# Nanobody substitutions against a Sporosarcina DUF2508 protein

The target is a DUF2508 domain-containing protein from Sporosarcina, possibly just one domain of it.

Target sequence: MIKEAVSRKSKLKRIFDDRLRSLMTATRDEWEQAKVIENHLDDYDQEVFIRRKITESKHFYLYKEAKARNLGRD

Starting nanobody, numbered sequentially along the chain: EVQLVESGGGLVQPGGSLRLSCVGSGRTFNFLNVGWYRQAPGQEPEFLARILPDGRTRYADSVKGRFTISRDLAKSTVYLQMDYLKPEDTAVYYCNAFNKATMTVAWGQGTQVTVSS

Backbone model:
Amino acid sequence: MIKEAVSRKSKLKRIFDDRLRSLMTATRDEWEQAKVIENHLDDYDQEVFIRRKITESKHFYLYKEAKARNLGRD
Amino acid sequence: EVQLVESGGGLVQPGGSLRLSCVGSGRTFNFLNVGWYRQAPGQEPEFLARILPDGRTRYADSVKGRFTISRDLAKSTVYLQMDYLKPEDTAVYYCNAFNKATMTVAWGQGTQVTVSS
């Protein structure tokens, strides 16, 4: 029935949006941890620098995706 | 695993001073790098200062000259002395400890600092 199809679509959107929120939280946490580690080091460390840049890029990619979807508005 | 407890927060007038304490449990605390961060509601966490086991320090430009990090190895405690406090310093203050051998960070639960008349 049409009402059941609409309800199923709303449930799937909520599941996807919850998944996206979870990924944003996880990538933000990884990025923040990488920044904290970098701030604790006395000397430049290439692996730590690259890790911070990677986690930063992942987080901002997901942030842009969430903004395009109006996550938290819908 | 190291556990950290912050204390020393409270309400203080602008221009006042507070001394925060970060007490570490566990045998390894005195060998860890220890840092202070703060976070106000709706803001990103902000690095303030960190101290190495050998006493070397680093400060964020925003607090240099007003905040001093120090360490008492006998008490397994790291301090943040905060002078000339401003309303903009109002936040929850967190310490953390970094184990360079395992590349892991432990956090305290935070202590509230409120600077208001």

Every structure and every change in binding described here is a computed prediction, not a measurement.

## L52Q + F98P + K100R

In the binder, L52 of CDR2 rests against target D42, while in CDR3, F98 covers target I37, H40 and L41, and K100 leans on L41. The variant is predicted to bind worse. It has no reliable placement on the target, so its contacts cannot be read. Losing the broad aromatic ring may matter, but any of the substitutions could be responsible.

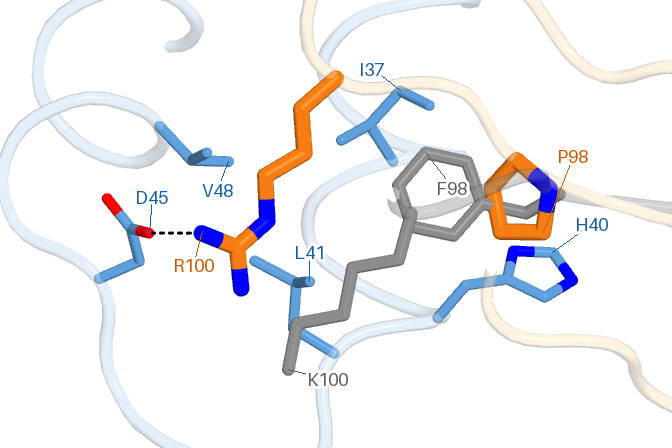
F98P and K100R near target I37, H40, L41, D45 and V48, with old side chains gray, new ones orange and target residues blue. Here and below, any dashes link polar atoms that lie close in one sampled model; only those that persist from model to model count as bonds in the text.

## L52Q + M103W

The same replacement of L52, beside target D42, is paired with one at CDR3 M103, which only grazes target I37 and V48. Predicted affinity is lower than for the starting design. The docking is again uncertain, leaving no contacts to explain why.

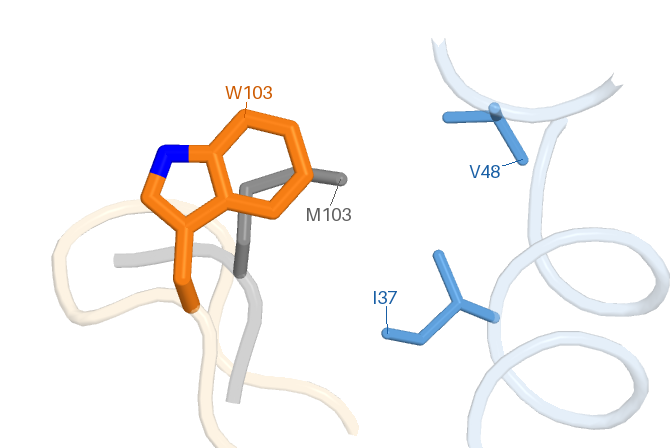
M103W near target I37 and V48, with the variant superposed on the earlier design's pose.

## F98P + K100R

This variant changes only the CDR3 pair that covers target I37, H40 and L41. It is predicted to bind worse and finds no dependable binding mode. The pair is therefore unfavorable in the starting design even without L52Q.

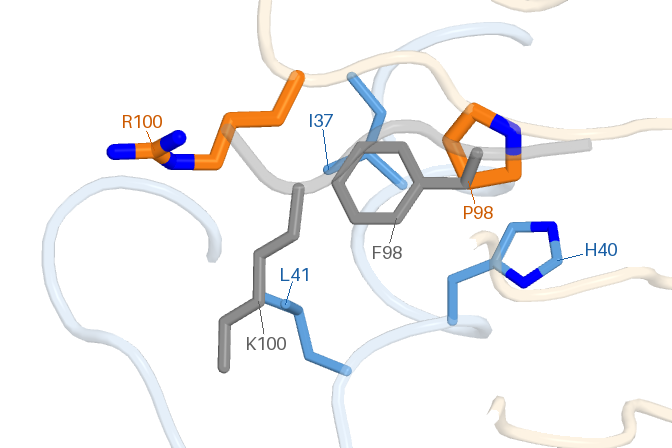
K100R and F98P near target I37, H40 and L41, with the variant overlaid on the earlier design's pose.

## R50S + N96S + V105P

Binder R50, in CDR2, hydrogen-bonds to the backbone of target N39 and L41 and lies against H40. In CDR3, N96 hydrogen-bonds to H40 and V105 touches target V36. Predicted affinity falls, and the arrangement of the complex is unclear. The serines may be too short to keep those bonds, or proline may distort the end of CDR3.

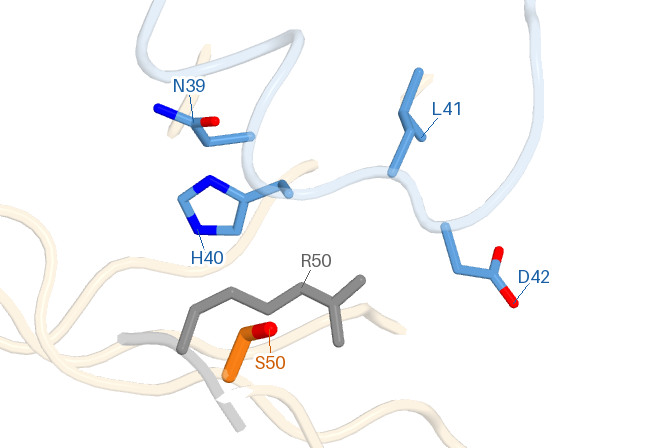
R50S beside target N39, H40, L41 and D42.

## R58M + V105P

V105, on target V36, now changes together with CDR2 R58, which hydrogen-bonds to the backbone of target N39 and L41. The result is predicted to bind worse, with no trustworthy pose. Methionine cannot donate hydrogen bonds as arginine does, although the proline remains an equally possible cause.

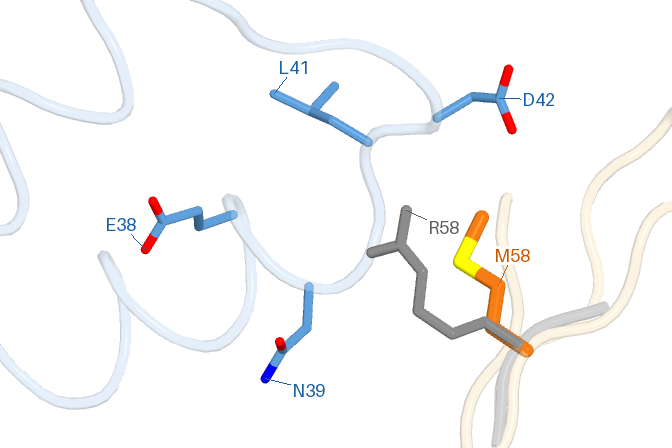
R58M near target E38, N39, L41 and D42, with the variant placed on the earlier design's pose.

## F98W + K100M

Binder F98, over target I37, H40 and L41, becomes a larger aromatic, and K100, against L41, loses its charge. Predicted affinity is lower here too, and the binder's position is unresolved. Extra hydrophobic bulk does not appear to help in this combination, so the starting sequence remains the working design.

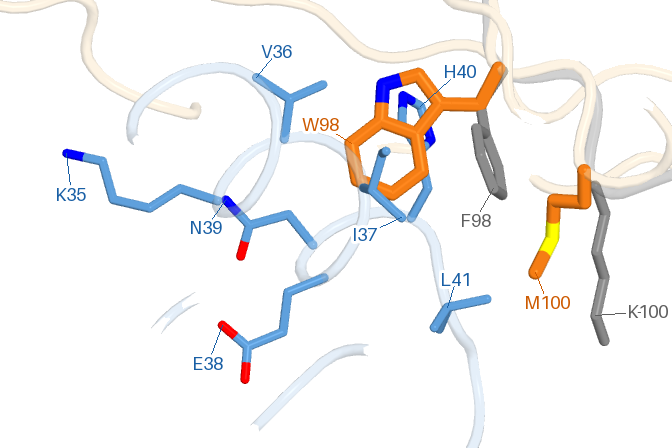
F98W and K100M along target K35 through L41, with the variant superposed on the earlier design's pose.

## N33S + L52Q + K100R

Binder N33, in CDR1, lies against target H40 and hydrogen-bonds to its backbone; L52 touches target D42, and K100 touches L41. This variant is predicted to bind better and becomes the working design.

S33 stays against H40 and hydrogen-bonds to it. Q52 bonds to both the H40 backbone and D42, while R100 still rests on L41. A polar amide plausibly suits this aspartate better than leucine does. Still, L52Q and K100R both appeared in weaker variants, so the gain belongs to the combination.

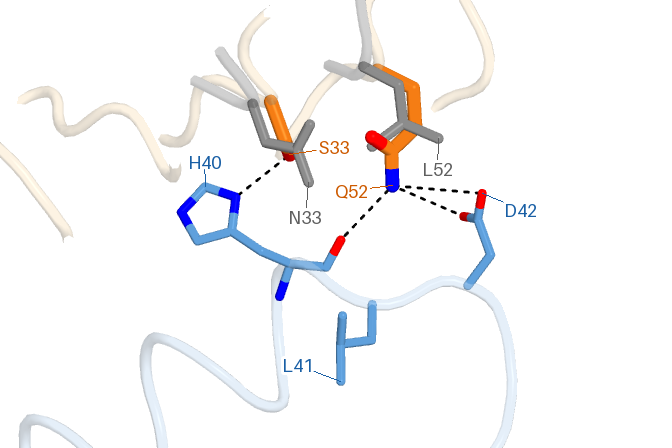
L52Q and N33S around target H40, L41 and D42.

## R50V + F98P

In the working design, R50 hydrogen-bonds to the target N39 backbone, lies against H40 and forms a salt bridge with D42. F98 covers target I37 and H40. Predicted affinity rises, and both substitutions are carried forward.

V50 keeps only the contact with H40, and P98 still touches I37 and H40. Binder R58 takes over the salt bridge to D42, and M103 settles against target I37 and R51. Binder F47 loses touch with N39, and Q52 loses its hydrogen bond to D42. The smaller side chains may let their neighbors seat more closely. F98P with K100R was unfavorable earlier, so its effect seems to depend on the surrounding residues.

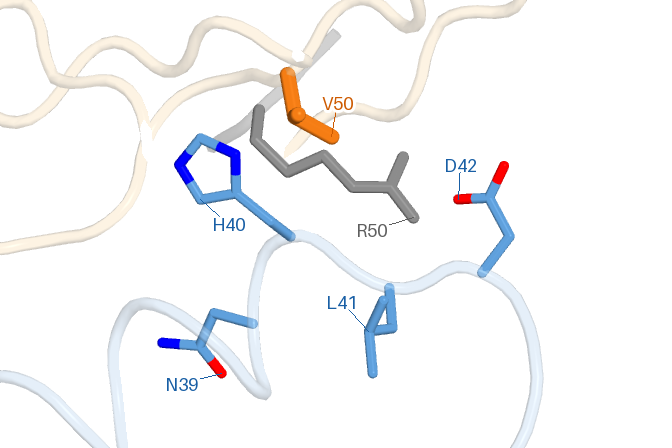
R50V next to target N39, H40, L41 and D42.

## R58H + N96Q

Binder R58 now holds both target D42 and the backbone of N39 and L41, while N96 hydrogen-bonds to H40. The variant is predicted to bind far worse. No convincing complex emerges. Histidine lacks arginine's reach and steady positive charge, and the longer glutamine may misplace its amide; either could be costly.

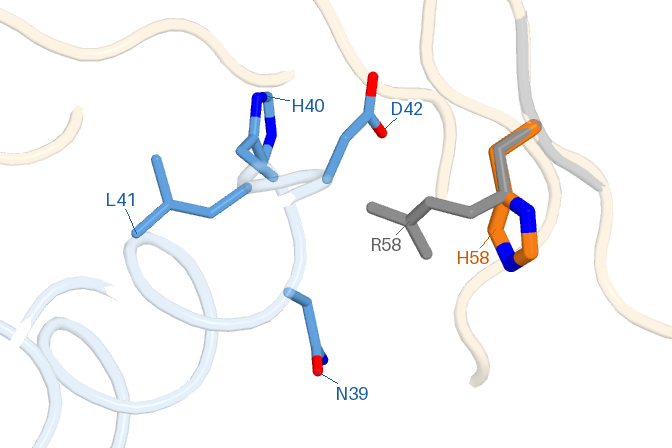
R58H near target N39, H40, L41 and D42, with the variant overlaid on the earlier design's pose.

## V34I + M103W

Binder V34, in CDR1, makes only glancing contact with target H40, and M103 lies against target I37 and R51. Predicted affinity is higher, making this the new working design.

I34 remains peripheral, but W103 spreads across target I37, E47, V48 and R51. Binder R100 also gains a salt bridge to E47 and contact with V48. The indole probably fills the space between these helical residues more fully, although V34I may contribute. M103W with L52Q did not help the starting design, so the ring may need the changes made since.

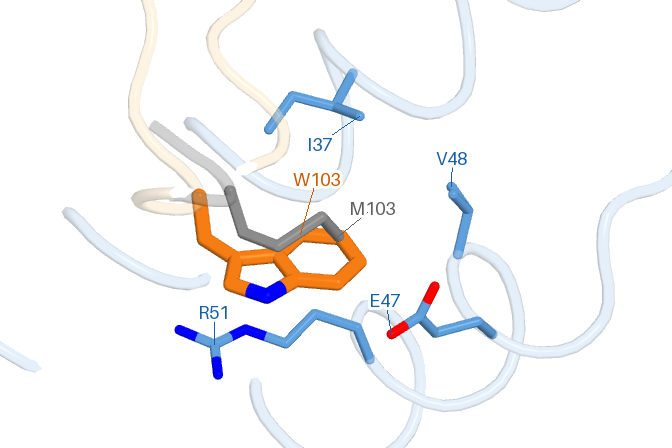
M103W among target I37, E47, V48 and R51.

## G35I + W103Y

Binder G35, in CDR1, scarcely reaches target H40, whereas W103 covers target I37, E47, V48 and R51. Predicted affinity drops sharply, and the binder has no well-defined placement. Isoleucine may crowd a spot where glycine left room, or tyrosine may cover too little of the tryptophan's patch.

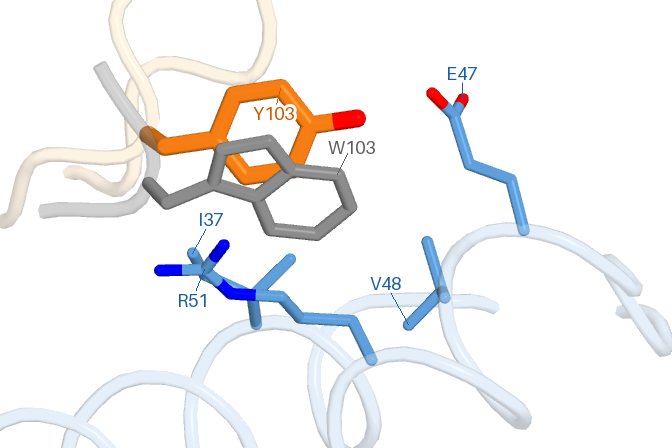
W103Y near target I37, E47, V48 and R51, with the variant placed on the earlier design's pose.

## I34Y + R100G + V105A

Binder I34 just brushes target H40. R100 forms salt bridges with target D45 and E47 and touches V48. V105 sits against target Q33, V36 and I37, with a backbone hydrogen bond to Q33. The variant is predicted to bind much worse, and its docking is unreliable. Glycine removes the charge pairing and alanine trims the hydrophobic surface, both plausible costs, while tyrosine may not fit at 34.

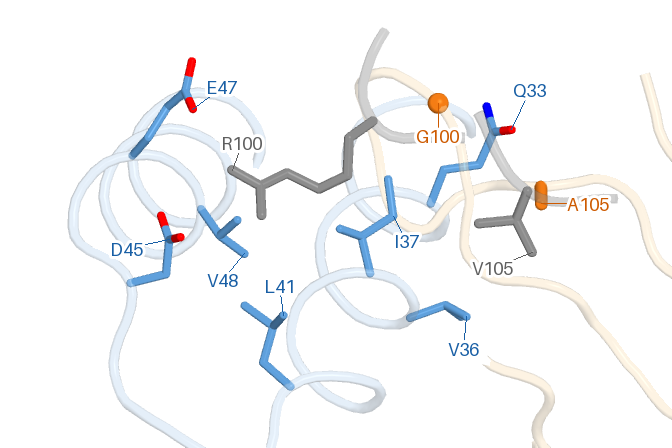
R100G and V105A near target Q33, V36, I37, L41, D45, E47 and V48, with the variant superposed on the earlier design's pose.

## P53G + W103M + V105I

Binder P53, in CDR2, has no consistent target contact. W103 spans target I37, E47, V48 and R51, and V105 meets Q33, V36 and I37. Predicted affinity is far lower.

G53 also makes no lasting contact. M103 reaches only I37 and R51, and binder R100 loses E47 and V48, reversing the gains that accompanied tryptophan. I105 keeps the valine's neighbors but loses the backbone hydrogen bond to Q33. This suggests that W103 helps position R100, though the other substitutions may share in the loss.

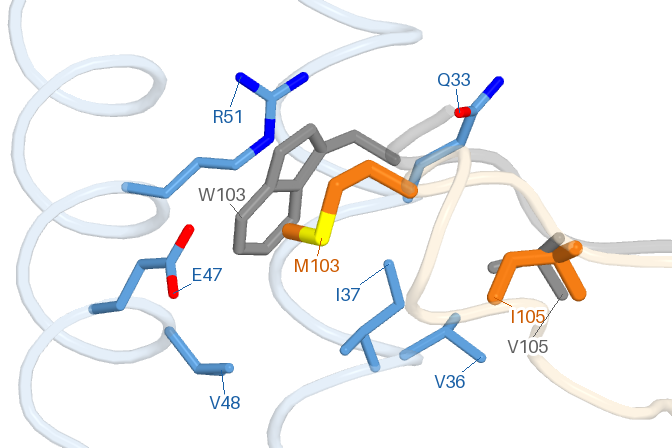
W103M and V105I against target Q33, V36, I37, E47, V48 and R51.

## R58K + P98K

Binder R58 bonds to the target N39 and L41 backbone and pairs with D42, while P98 rests on H40. With lysines at both positions, the design is predicted to bind far worse.

K58 merely touches H40, and K98 lies on target V36 and I37. Framework Y37 loses its contact with V36 and its hydrogen bond to N39. Binder E44 no longer sits near the like-charged target E32, but that relief does not compensate. The binder seems to shift, perhaps because lysine cannot reproduce arginine's fan of hydrogen bonds, or because K98 puts a charge on a hydrophobic surface.

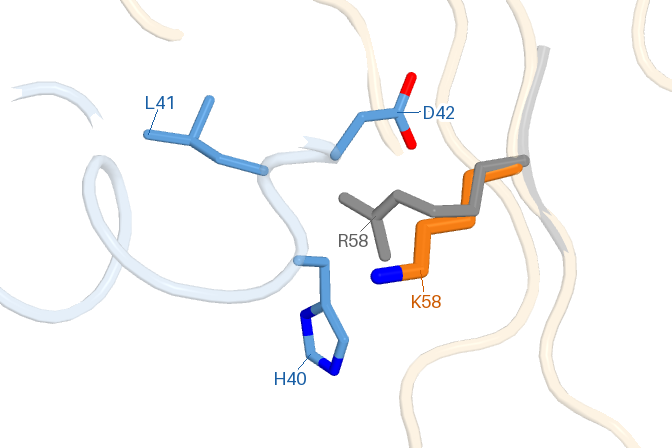
R58K near target H40, L41 and D42, with the previous binder overlaid on the new pose.

## S33D + N96Y

Binder S33 and N96 both hydrogen-bond to target H40, and S33 also lies against it. The variant is predicted to bind worse.

D33 and Y96 keep those bonds, and Y96 adds contact with target V36 and H40. Binder R58 gains a bond to the H40 backbone and closer contact with D42, and E44 moves away from target E32. However, Q52 loses its hold on both H40 and D42. Bulk or charge around the histidine may displace it, but the contacts do not clearly explain the decline.

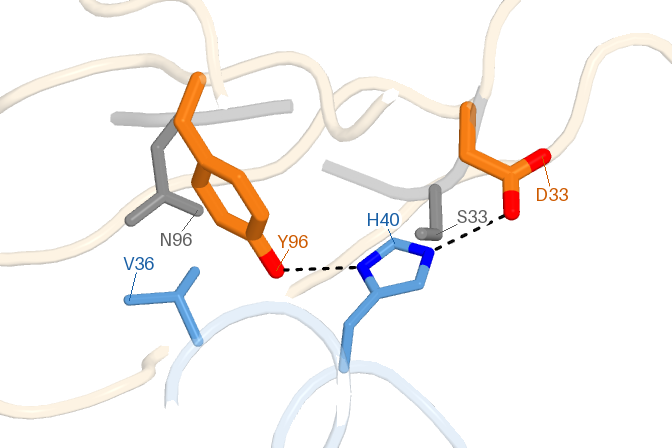
N96Y and S33D near target V36 and H40.

## V50A + P98I + R100W

Binder V50 and P98 both touch target H40, and R100 pairs with target D45 and E47 while leaning on V48. Predicted affinity is much lower, with no credible pose. Tryptophan cannot make those salt bridges, and the other substitutions may loosen the fit around H40.

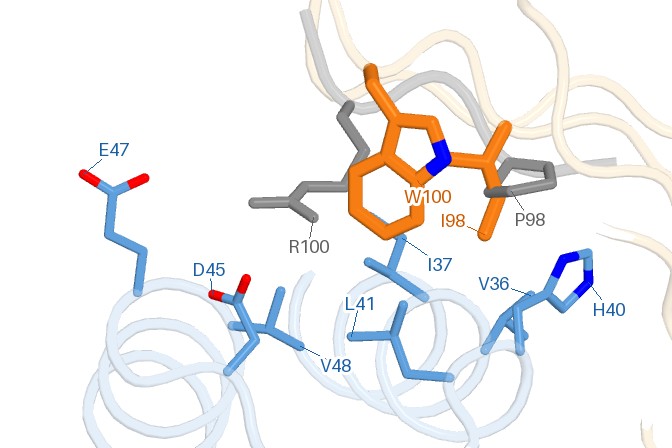
R100W and P98I near target V36, I37, H40, L41, D45, E47 and V48.

## The final design

The best design carries N33S + V34I + R50V + L52Q + F98P + K100R + M103W. It is predicted to bind far better than the starting nanobody, with a confidently modelled interface.

Final sequence: EVQLVESGGGLVQPGGSLRLSCVGSGRTFNFLSIGWYRQAPGQEPEFLAVIQPDGRTRYADSVKGRFTISRDLAKSTVYLQMDYLKPEDTAVYYCNAPNRATWTVAWGQGTQVTVSS

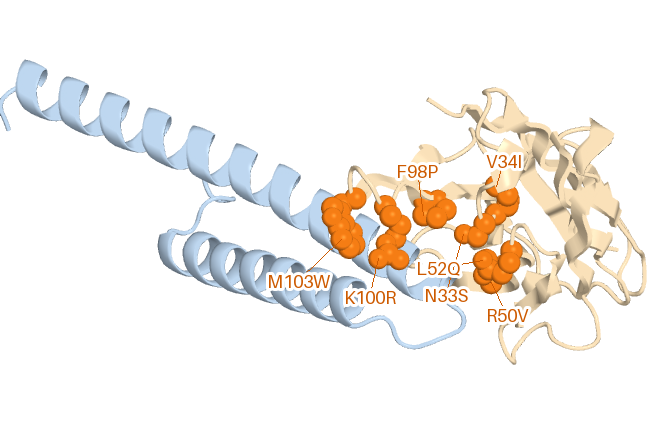
The final complex, with the target pale blue, the binder pale orange and the side chains that differ from the start as orange spheres.

## What this target wants

The predictions favor a close fit around target H40, with small polar binder residues at 33 and 96 and compact nonpolar ones at 50 and 98. The adjoining target loop suits hydrogen-bond donors and positive charge: Q52 meets the H40 backbone, R58 holds the N39 and L41 backbone, and R56 and R58 pair with D42.

In CDR3, they favor arginine at 100 for target D45 and E47, beside tryptophan at 103 for I37, E47, V48 and R51. V105 and framework Y37 and W107 cover the helix around target V36.

In the modelled final interface, avoid replacing R58 or R100, shrinking W103, changing V105, or adding bulk or charge around H40. These preferences come from combined substitutions, and several that are retained fared poorly in other company, so each should be judged together with its neighbors.